Antibody Fv mutations at the interface with a polymerase beta nucleotidyltransferase domain-containing protein

The surface that this antibody Fv covers on its target, a polymerase beta nucleotidyltransferase domain-containing protein, consists mainly of two helical stretches and the loops near them. Every structure and effect described here comes from computer prediction, not from measurement.

Target sequence: MNTTKHSLKLSQKEAVVKKISSYLHGECDEITAAYLFGSFVTEDSFADIDLGIITNVEPESSLNYELNLESKLERVIKYPMDIRIINRAPLSFCQSVIRNGRIVVDRDPNMRADFEGLILKKYFDFAPFHRRYLQEVINAPI

Starting design: VH: QVQLQQSGPELVRPGVSVKISCKGSGYTFTNSNTHWVKQSHAESLEWIGVIDSRTGWTNYNQKFKDKATMTVDISSSTAYLELARLTSEDSAIYYCARKKKLPPALAYWGQGTLVTVSS VL: DIVMTQTPKFLLVSAGDKVTITCKASQSIGNDLTWYQQKPGQSPKLLIYYASKRYTGVPDRFTGSGYGTDFTFTISTVQAEDLAVYFCQQNLEEPRTFGGGTKVEIK

Co-folded model of the target and the binder:
């Protein structure tokens, strides 16, 4: 399979970001928020471009929606895409996207703030408490 | 049910401007983009452009970039198409249209607004 | 811009005939092809999206096929109410260009 790494200057990356944002605004009005994340955002080289999206509709198949949008964007921007709907993705994944992601679509800032707030609250309340609780239970006298 | 109601016919002189309205109902107006399409003849449809009602973002067919201006008024759920410096070549039926949420195709169309430019 | 070449421009047929209309894209558009029907005095109506998927309420006699650059629209047994102009449109990228249309008349 294709394992090609790409390396782009900052100005070239910004041109790609603008293309993605423009496509999502024009073609994907069901996407209320979108984040670029992963190595495209954080590193000098990348194999694909990771996109997390929040939609205002529930597709019949999230996988089919994601693959179709990947196919469309790849034909337009000429780079491999990895697209994931995050409306109900696993908590740790959503937190990773929110923490490390760059917003490229923001049609409903209040909804996005509410989503981010809820994910962060659940992640920090659950993850560190759960690990600490398990540690205390494991070490407790039986 | 989604409905798109356009403003009535316009008969205008060359050189003036016209502003066509498209009022949406039956869905939240801000949840989808509005497209505009020109029909010069029964067998001629041309895509003019698209406007994102929430952000005001627009993209125009290059052919219409200096002719057409799209705007929205969220409070009245109305999209507008303004056509400038009209000539006889601008005589056409103008449609607004919107997609249903997931299929990419334009499922909802206004009734059309006839613009006639007479010399 | 992606050019959509639609043929034929005109068909005169009898009720019960099979109608075949083609669209050719100037570059690959995958399955991002839509077919519309416009009856006299009406707005366009969506018939088929993603090249082959019927929109809600569209009768089985309307079918579409194709992928890449070559697309076909078929009315298997044409009826009197199918008198209309038919258009293809590509939905891959803006501008969302249309084919030149095909006028179907029934004897």
């Amino acid at each position: 399979m294709n394992t090609t790494k790409h390396s782009l200057k900052l100005s070239q990356k910004e041109a790609v970001v603008k293309k993605i944002s423009s496509y999502l605004h024009g073609e994907c009005d069901e996407i209320t928020a979108a984040y670029l994340f992963g190595s495209f955002v954080t590193e000098d080289s990348f194999a694909d471009i990771d996109l997390g999206i929040i939609t205002n509709v529930e597709p019949e198949s999230s996988l089919n929606y994601e693959l179709n949008l990947e196919s469309k964007l790849e034909r337009v921007i000429k780079y491999p895409m990895d697209i994931r709907i995050i409306n109900r993705a696993p908590l740790s994944f959503c937190q990773s996207v929110i923490r490390n992601g760059r917003i490229v679509v923001d049609r409903d800032p209040n909804m996005r703030a509410d989503f981010e707030g809820l994910i962060l609250k659940k992640y920090f309340d659950f993850a560190p408490f759960h690990r600490r609780y398990l540690q205390e239970v494991i070490n407790a006298p039986i | 049910q989604v409905q798109l109601q356009q403003s009535g016919p316009e008969l205008v002189r060359p050189g003036v401007s016209v502003k066509i309205s498209c009022k949406g109902s039956g869905y939240t107006f801000t949840n989808s983009n509005t497209h505009w399409v020109k029909q010069s003849h029964a067998e001629s449809l041309e895509w003019i452009g698209v406007i994102d009602s929430r952000t005001g973002w627009t993209n125009y067919n290059q052919k219409f970039k200096d002719k057409a201006t799209m705007t929205v008024d969220i409070s009245s759920s109305t999209a507008y198409l303004e056509l400038a410096r009209l000539t006889s070549e601008d005589s056409a039926i103008y449609y607004c249209a919107r997609k249903k949420k997931l299929p990419p195709a334009l499922a909802y169309w206004g009734q059309g607004t006839l613009v006639t430019v007479s010399s | 811009d992606i050019v959509m070449t639609q043929t034929p421009k005109f068909l005169l047929v009898s009720a019960g005939d099979k109608v075949t209309i083609t669209c050719k894209a100037s570059q690959s558009i995958g399955n991002d092809l839509t077919w519309y029907q416009q009856k006299p005095g009406q707005s366009p109506k969506l018939l088929i999206y993603y090249a082959s998927k019927r929109y809600t309420g569209v009768p089985d006699r309307f079918t579409g096929s194709g992928y890449g650059t070559d697309f076909t629209f078929t009315i298997s047994t044409v009826q009197a109410e199918d008198l209309a102009v038919y258009f293809c449109q590509q939905n891959l990228e803006e501008p969302r260009t249309f084919g030149g249309g095909t006028k179907v008349e029934i004897k």

One helical stretch of the target presents Ser22, Tyr23, His25, Gly26 and Glu27, and the other presents Tyr65, Asn68, Lys72, Arg75 and Val76. The loops contribute Asp29, Glu30, Asn56, Val57, Pro59, Arg107 and Asp108.

Binder residues are marked VH or VL and numbered sequentially along each chain; unmarked numbered residues belong to the target. Each trial is made from and compared with the current lead, the best design so far, which is initially the starting design.

Trial 1. Checked in silico, VH Leu102 to Tyr with VL Arg96 to Tyr looks like a large downgrade. In the starting design, VH Leu102 rests against Glu30, Val57, Pro59 and Tyr65, while VL Arg96 forms a salt bridge with Glu27. The variant cannot be placed reliably on the target. Crowding by the larger ring and loss of the charge pair are both plausible causes.

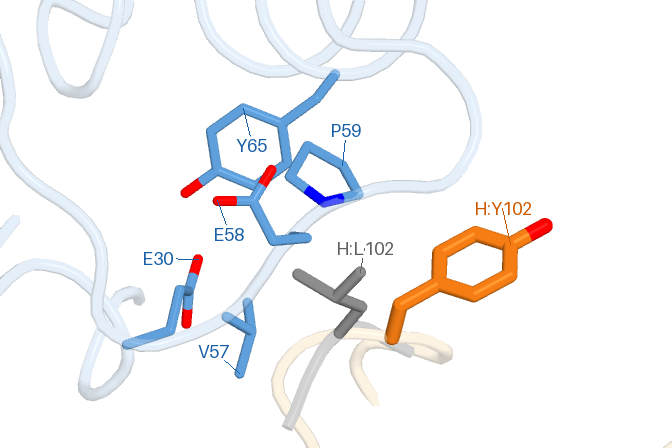
VH Leu102 to Tyr, overlaid on the earlier pose, with the old side chain gray, the new one orange, and target Glu30, Val57, Pro59 and Tyr65 blue. Here and below, any dashes link polar atoms that lie close in one sampled model; the description keeps to bonds found in a majority of the models.

Trial 2. VH Ser32 to Thr with VL Glu94 to Gln is predicted to make a tighter binder. VH Ser32 only grazes Asp29, whereas threonine hydrogen-bonds to it. In CDR-L3, VL Glu94 holds a negative charge near Glu27; neutral glutamine instead lies against Gly26 and hydrogen-bonds to its backbone and to Glu27. Relief of repulsion may contribute, although the mutations are not tested separately. Both are carried forward.

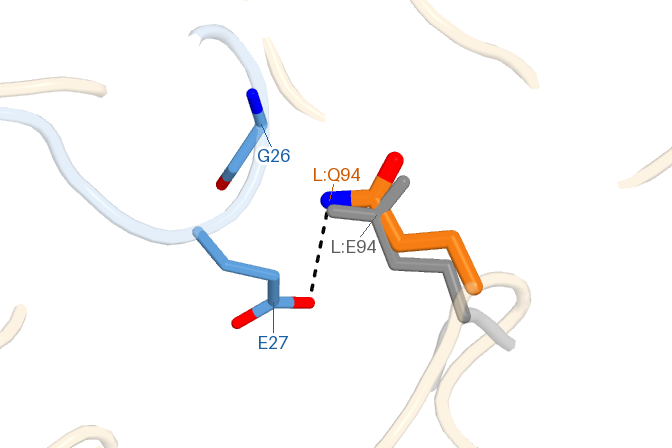
VL Glu94 to Gln beside target Gly26 and Glu27.

Trial 3. If VH Thr32 to Glu is introduced, the computed verdict for binding is essentially no change. The hydrogen bond to Asp29 gives way to a close approach of like charges. The contacts do not explain why this goes unpenalized, but it suggests that this CDR-H1 position is tolerant. The current lead keeps threonine.

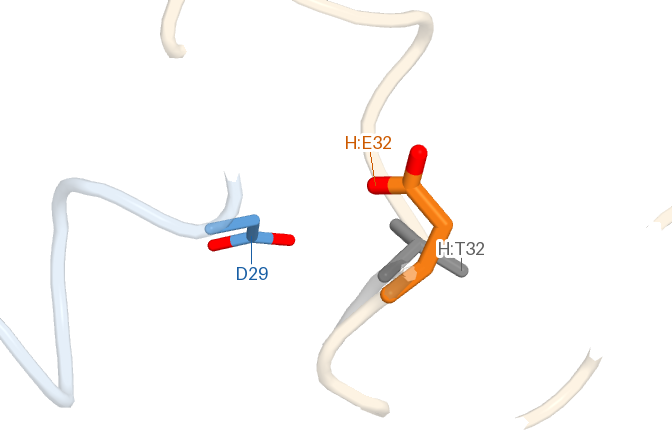
VH Thr32 to Glu beside target Asp29.

Trial 4. As modelled, VL Gln94 to Lys with VL Arg96 to Asn is a large loss for binding. In the current lead both residues engage Glu27, the glutamine through a hydrogen bond and the arginine through a salt bridge. No dependable arrangement emerges for the variant, so moving the positive charge along CDR-L3 apparently cannot replace those contacts.

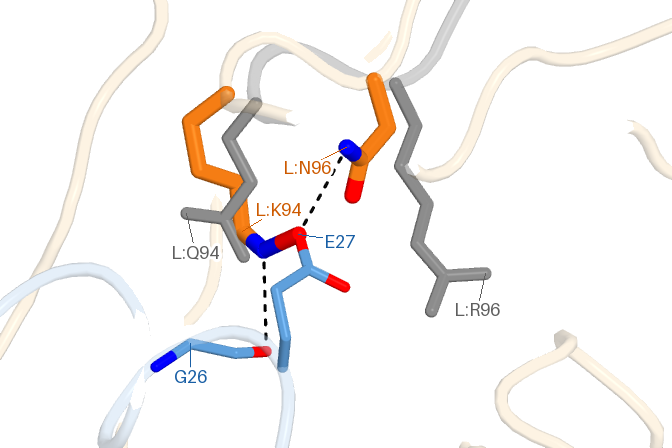
VL Gln94 to Lys and VL Arg96 to Asn near target Gly26 and Glu27.

Trial 5. Assessed computationally, VH Arg54 to Gly with VL Asp32 to Leu appears to be a major downgrade. VH Arg54 hydrogen-bonds to the Asp29 backbone and lies against Arg107 despite their like charges, while VL Asp32 forms a salt bridge with Lys72. Glycine has no side chain and leucine no charge, so either could be responsible; the variant's placement is too uncertain to assign contacts.

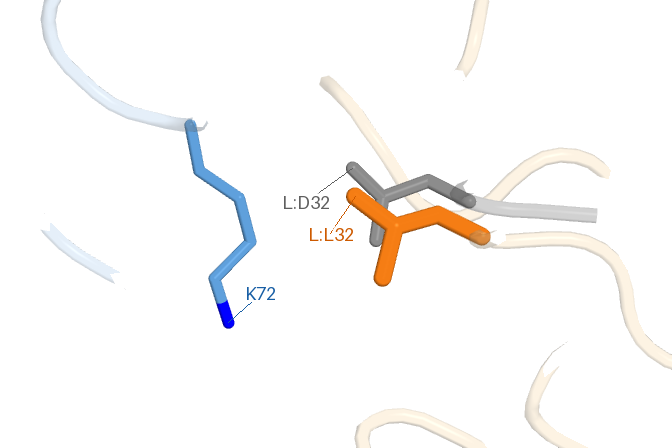
VL Asp32 to Leu beside target Lys72.

Trial 6. VL Asp32 to Glu is expected to leave the binder neither tighter nor looser. The longer acid preserves both the packing and the salt bridge with Lys72, and VH Asn33 gains a hydrogen bond to the Gly26 backbone. The flexible lysine presumably accommodates either length. Aspartate stays in the current lead.

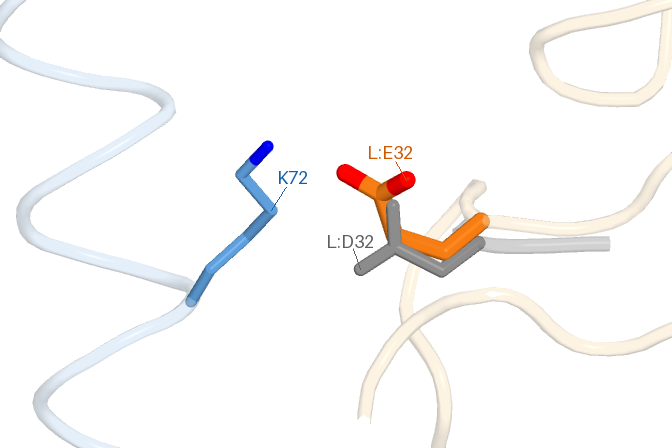
VL Asp32 to Glu beside target Lys72.

Trial 7. With VH Asn33 to Tyr and VL Ile29 to Leu, the predicted verdict is severe impairment. VH Asn33 hydrogen-bonds to the His25 backbone and sits against Asp29, which it also bonds through its own backbone. VL Ile29 has no persistent target contact. The variant adopts no well-defined position, perhaps because tyrosine is too large for this polar site, though an indirect effect of the leucine remains possible.

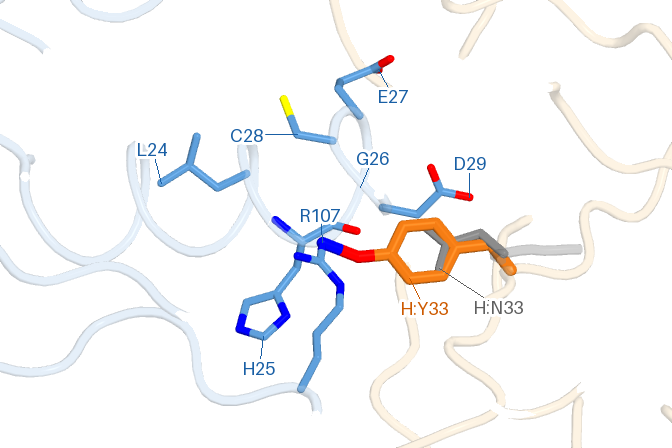
VH Asn33 to Tyr among target His25, Gly26, Asp29 and Arg107.

Trial 8. By prediction, VH Ser53 to Pro with VL Asn91 to Ser is a gain for binding. VH position 53 has no lasting target contact in either form, VL position 91 only brushes Glu27 in both, and VL Leu92 loses its backbone hydrogen bond to Tyr23. These contacts do not account for the gain, although proline might stiffen CDR-H2. Both mutations join the current lead.

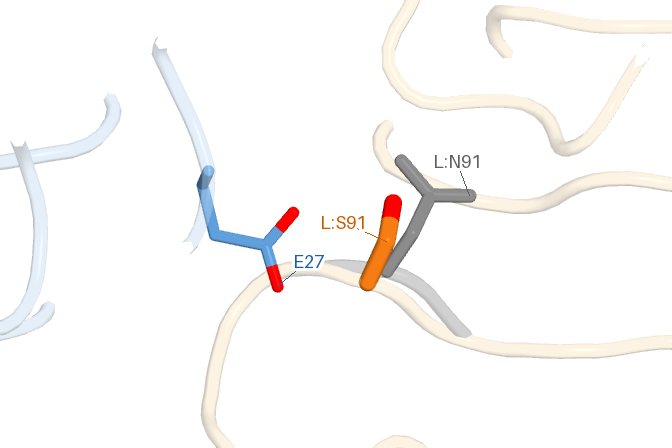
VL Asn91 to Ser near target Glu27.

Trial 9. Examined in silico, VH Lys100 to Leu with VH Ala105 to Pro looks like an upgrade. Neither CDR-H3 position contacts the target consistently, before or after. Nearby, VH Lys99 gains a salt bridge with Asp29, while VH Thr32 and VH Asn33 each give up a hydrogen bond to that residue. The pair may act by adjusting the loop's shape, and both are carried forward.

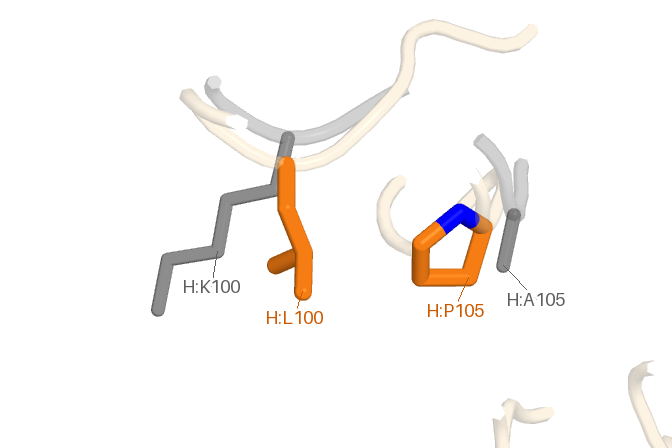
VH Lys100 to Leu and VH Ala105 to Pro, with no target residue close enough to draw.

Trial 10. VH Asn33 to Lys with VL Gly30 to Glu is predicted to make a much looser binder. VH Asn33 fits against Asp29 and the His25 backbone, and VL Gly30 scarcely reaches Arg75. Both new charges seem complementary to their neighbours, yet no reliable complex results. Together with trial 7, this suggests that VH position 33 needs a compact side chain, although neither trial isolates it.

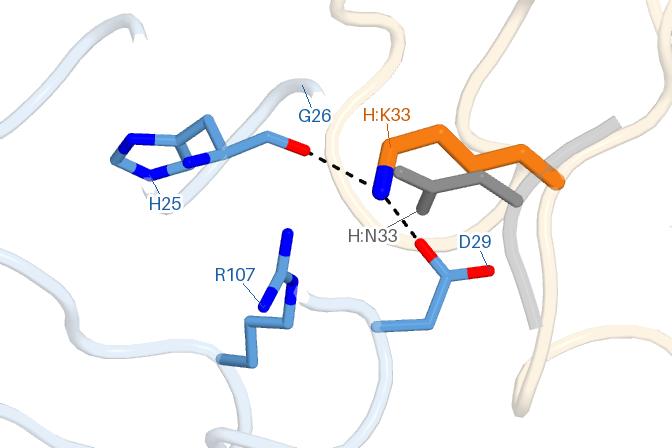
VH Asn33 to Lys among target His25, Gly26, Asp29 and Arg107.

Trial 11. If VH His35 to Ser and VL Gln94 to Lys are introduced, the computed result is severe impairment. Serine loses the histidine's marginal contact with Gly26. Lysine hydrogen-bonds to the Ser22 backbone, abandoning the glutamine's packing and hydrogen bonds with Gly26 and Glu27, and forms no salt bridge in return. That exchange may be costly, but the VH mutation could also contribute.

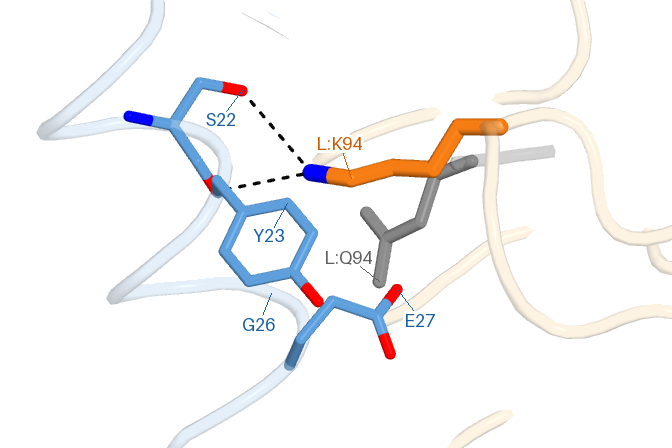
VL Gln94 to Lys near target Ser22, Tyr23, Gly26 and Glu27.

Trial 12. As modelled, VH Lys101 to Asn with VL Ser91 to Trp is a loss for binding. VH Lys101 leans on Val57, whereas the shorter asparagine only skims Val57 and Glu30. Despite its bulk, tryptophan merely trades faint contacts with Tyr23 and Glu27 for faint ones with Glu27 and Lys72. Asp29 regains hydrogen bonds from VH Thr32 and VH Asn33 but loses its salt bridge with VH Lys99, a possibly unfavourable reversal of the shift in trial 9.

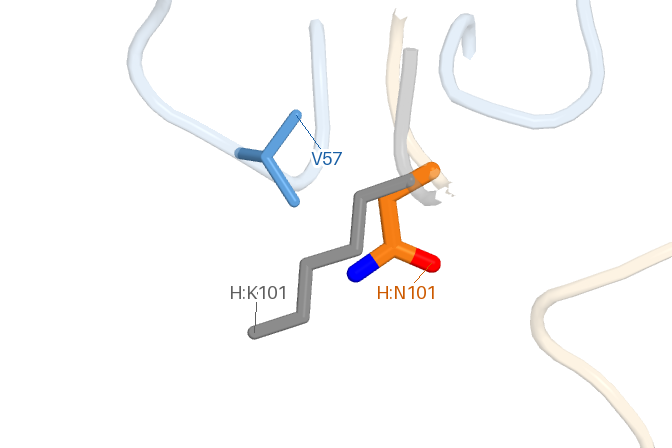
VH Lys101 to Asn beside target Val57.

Trial 13. Checked computationally, VL Ser28 to Gly with VL Arg96 to Ile looks like a downgrade. VL position 28 remains at the fringe of Arg75, while isoleucine cannot keep the salt bridge with Glu27. VH Lys99 turns to Glu27 and gives up its bridges with Asp29 and Glu30, and VL Gln94 loses its packing against Glu27. One lysine seemingly cannot cover the whole acidic patch.

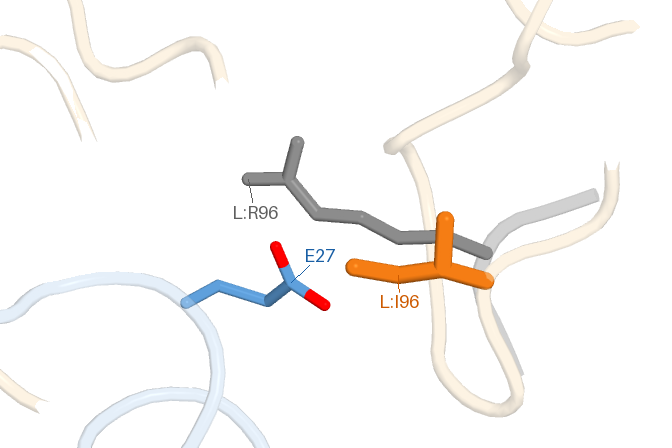
VL Arg96 to Ile beside target Glu27.

Trial 14. VH Lys99 to Arg with VH Leu102 to Ser is expected to give a looser binder. Arginine keeps the Glu30 salt bridge and bonds to the Glu27 backbone, but rests on Asp29 without the former charge pair. Serine loses all of the leucine's packing with Glu30, Val57, Pro59 and Tyr65. Renewed hydrogen bonds from VH Thr32 and VH Asn33 to Asp29 apparently do not compensate.

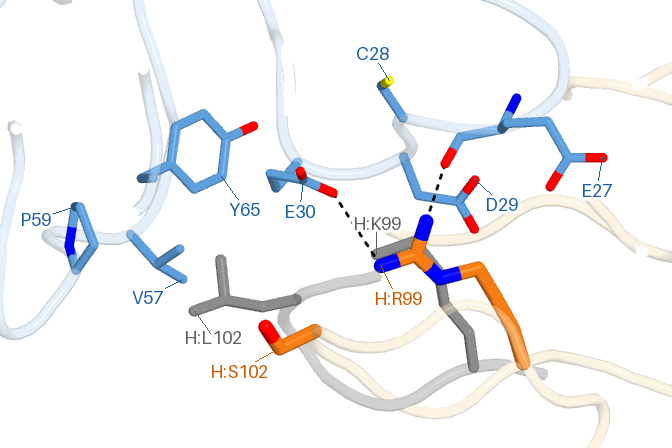
VH Lys99 to Arg and VH Leu102 to Ser with target Glu27, Asp29, Glu30, Val57, Pro59 and Tyr65.

Trial 15. With VH Pro103 to Gly, the predicted verdict is no appreciable change. Proline lies against Glu30, whereas glycine makes no stable target contact, so this packing seems dispensable. The current lead retains proline.

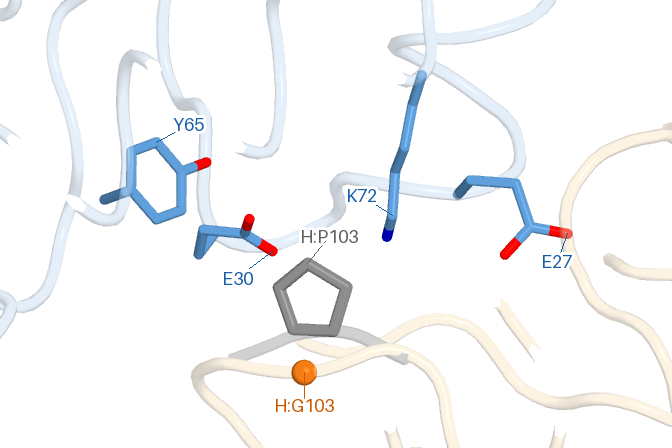
VH Pro103 to Gly near target Glu27, Glu30, Tyr65 and Lys72.

Trial 16. By prediction, VL Leu92 to Gln is a gain for binding. Leucine offers only packing against Lys72, Arg75 and Val76. Glutamine stays against Arg75 and hydrogen-bonds to it and to the Lys72 backbone, while its own backbone bonds to Tyr23. An amide probably suits this largely polar helix face better than a hydrocarbon does. The mutation is carried forward.

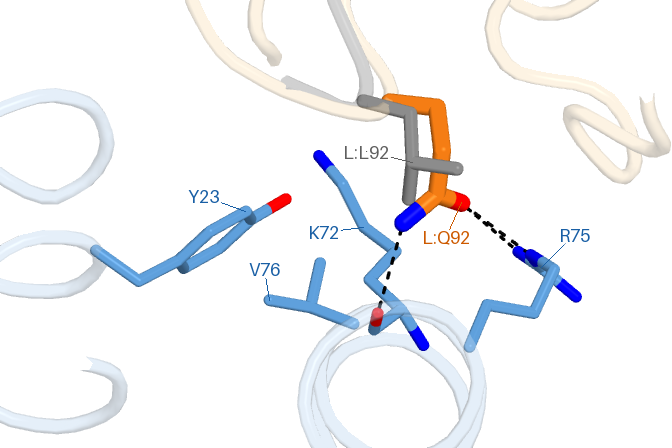
VL Leu92 to Gln among target Tyr23, Lys72, Arg75 and Val76.

Trial 17. Examined in silico, VH Asp52 to Trp with VH Trp57 to Tyr appears to be a downgrade. The new tryptophan contacts Asp29 and Arg107 but cannot reproduce the aspartate's salt bridge with Arg107, and VH Thr55 no longer rests on that arginine. VH Trp57 covers Ser22, His25 and Gly26, whereas tyrosine packs only against His25 and bonds to the Ser22 backbone. The lost charge pair, the smaller aromatic surface or both may be responsible.

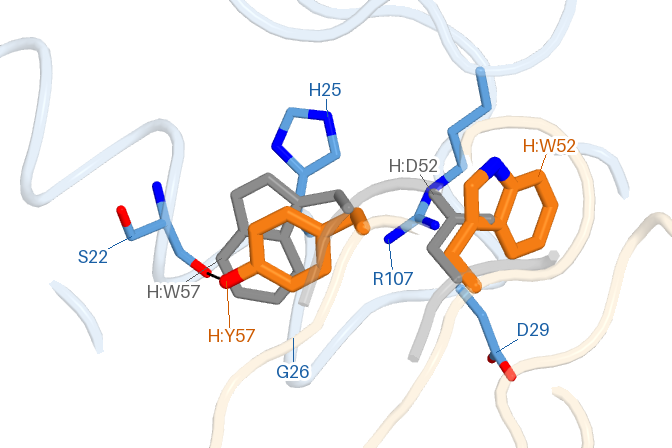
VH Asp52 to Trp and VH Trp57 to Tyr with target Ser22, His25, Gly26, Asp29 and Arg107.

The best design overall is that of trial 16. It carries VH Ser32 to Thr, VH Ser53 to Pro, VH Lys100 to Leu, VH Ala105 to Pro, VL Asn91 to Ser, VL Leu92 to Gln and VL Glu94 to Gln. Its interface is modelled with confidence, and its predicted binding is far better than that of the starting design.

Final design: VH: QVQLQQSGPELVRPGVSVKISCKGSGYTFTNTNTHWVKQSHAESLEWIGVIDPRTGWTNYNQKFKDKATMTVDISSSTAYLELARLTSEDSAIYYCARKLKLPPPLAYWGQGTLVTVSS VL: DIVMTQTPKFLLVSAGDKVTITCKASQSIGNDLTWYQQKPGQSPKLLIYYASKRYTGVPDRFTGSGYGTDFTFTISTVQAEDLAVYFCQQSQEQPRTFGGGTKVEIK

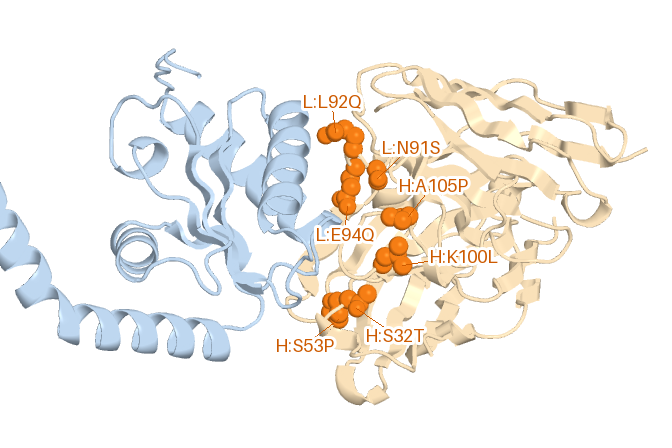
The final complex, with the target pale blue, the binder pale orange, and side chains that differ from the start as orange spheres.

Against this target, the predictions favour opposite charges in specific places. VH Lys99 meets Asp29 and Glu30, VL Arg96 meets Glu27, and VH Asp52 and VH Arg54 pair with Arg107 and Asp108, respectively. VL Asp32 engages Lys72 and, in the final design, Arg75; glutamate does about as well there when tried. Glutamine is favoured at VL position 92 and features in the improved pair at VL position 94, in both cases bonding to target side chains and helix backbone.

Packing comes from VH Leu102 on the patch around Val57, Pro59 and Tyr65, the long side chain of VH Lys101 on Val57, and the broad ring of VH Trp57 over Ser22, His25 and Gly26. Compact, polar VH Asn33 fits between His25 and Asp29. The predictions also favour VH Pro53 with VL Ser91, and VH Leu100 with VH Pro105, although these pairs hardly contact the target.

The changes to avoid, inferred from paired mutations, are long or bulky residues at VH position 33, a charge of either sign at VL position 94, tyrosine or serine at VH position 102, and removal of the charge at VL position 96, VL position 32 or VH position 52.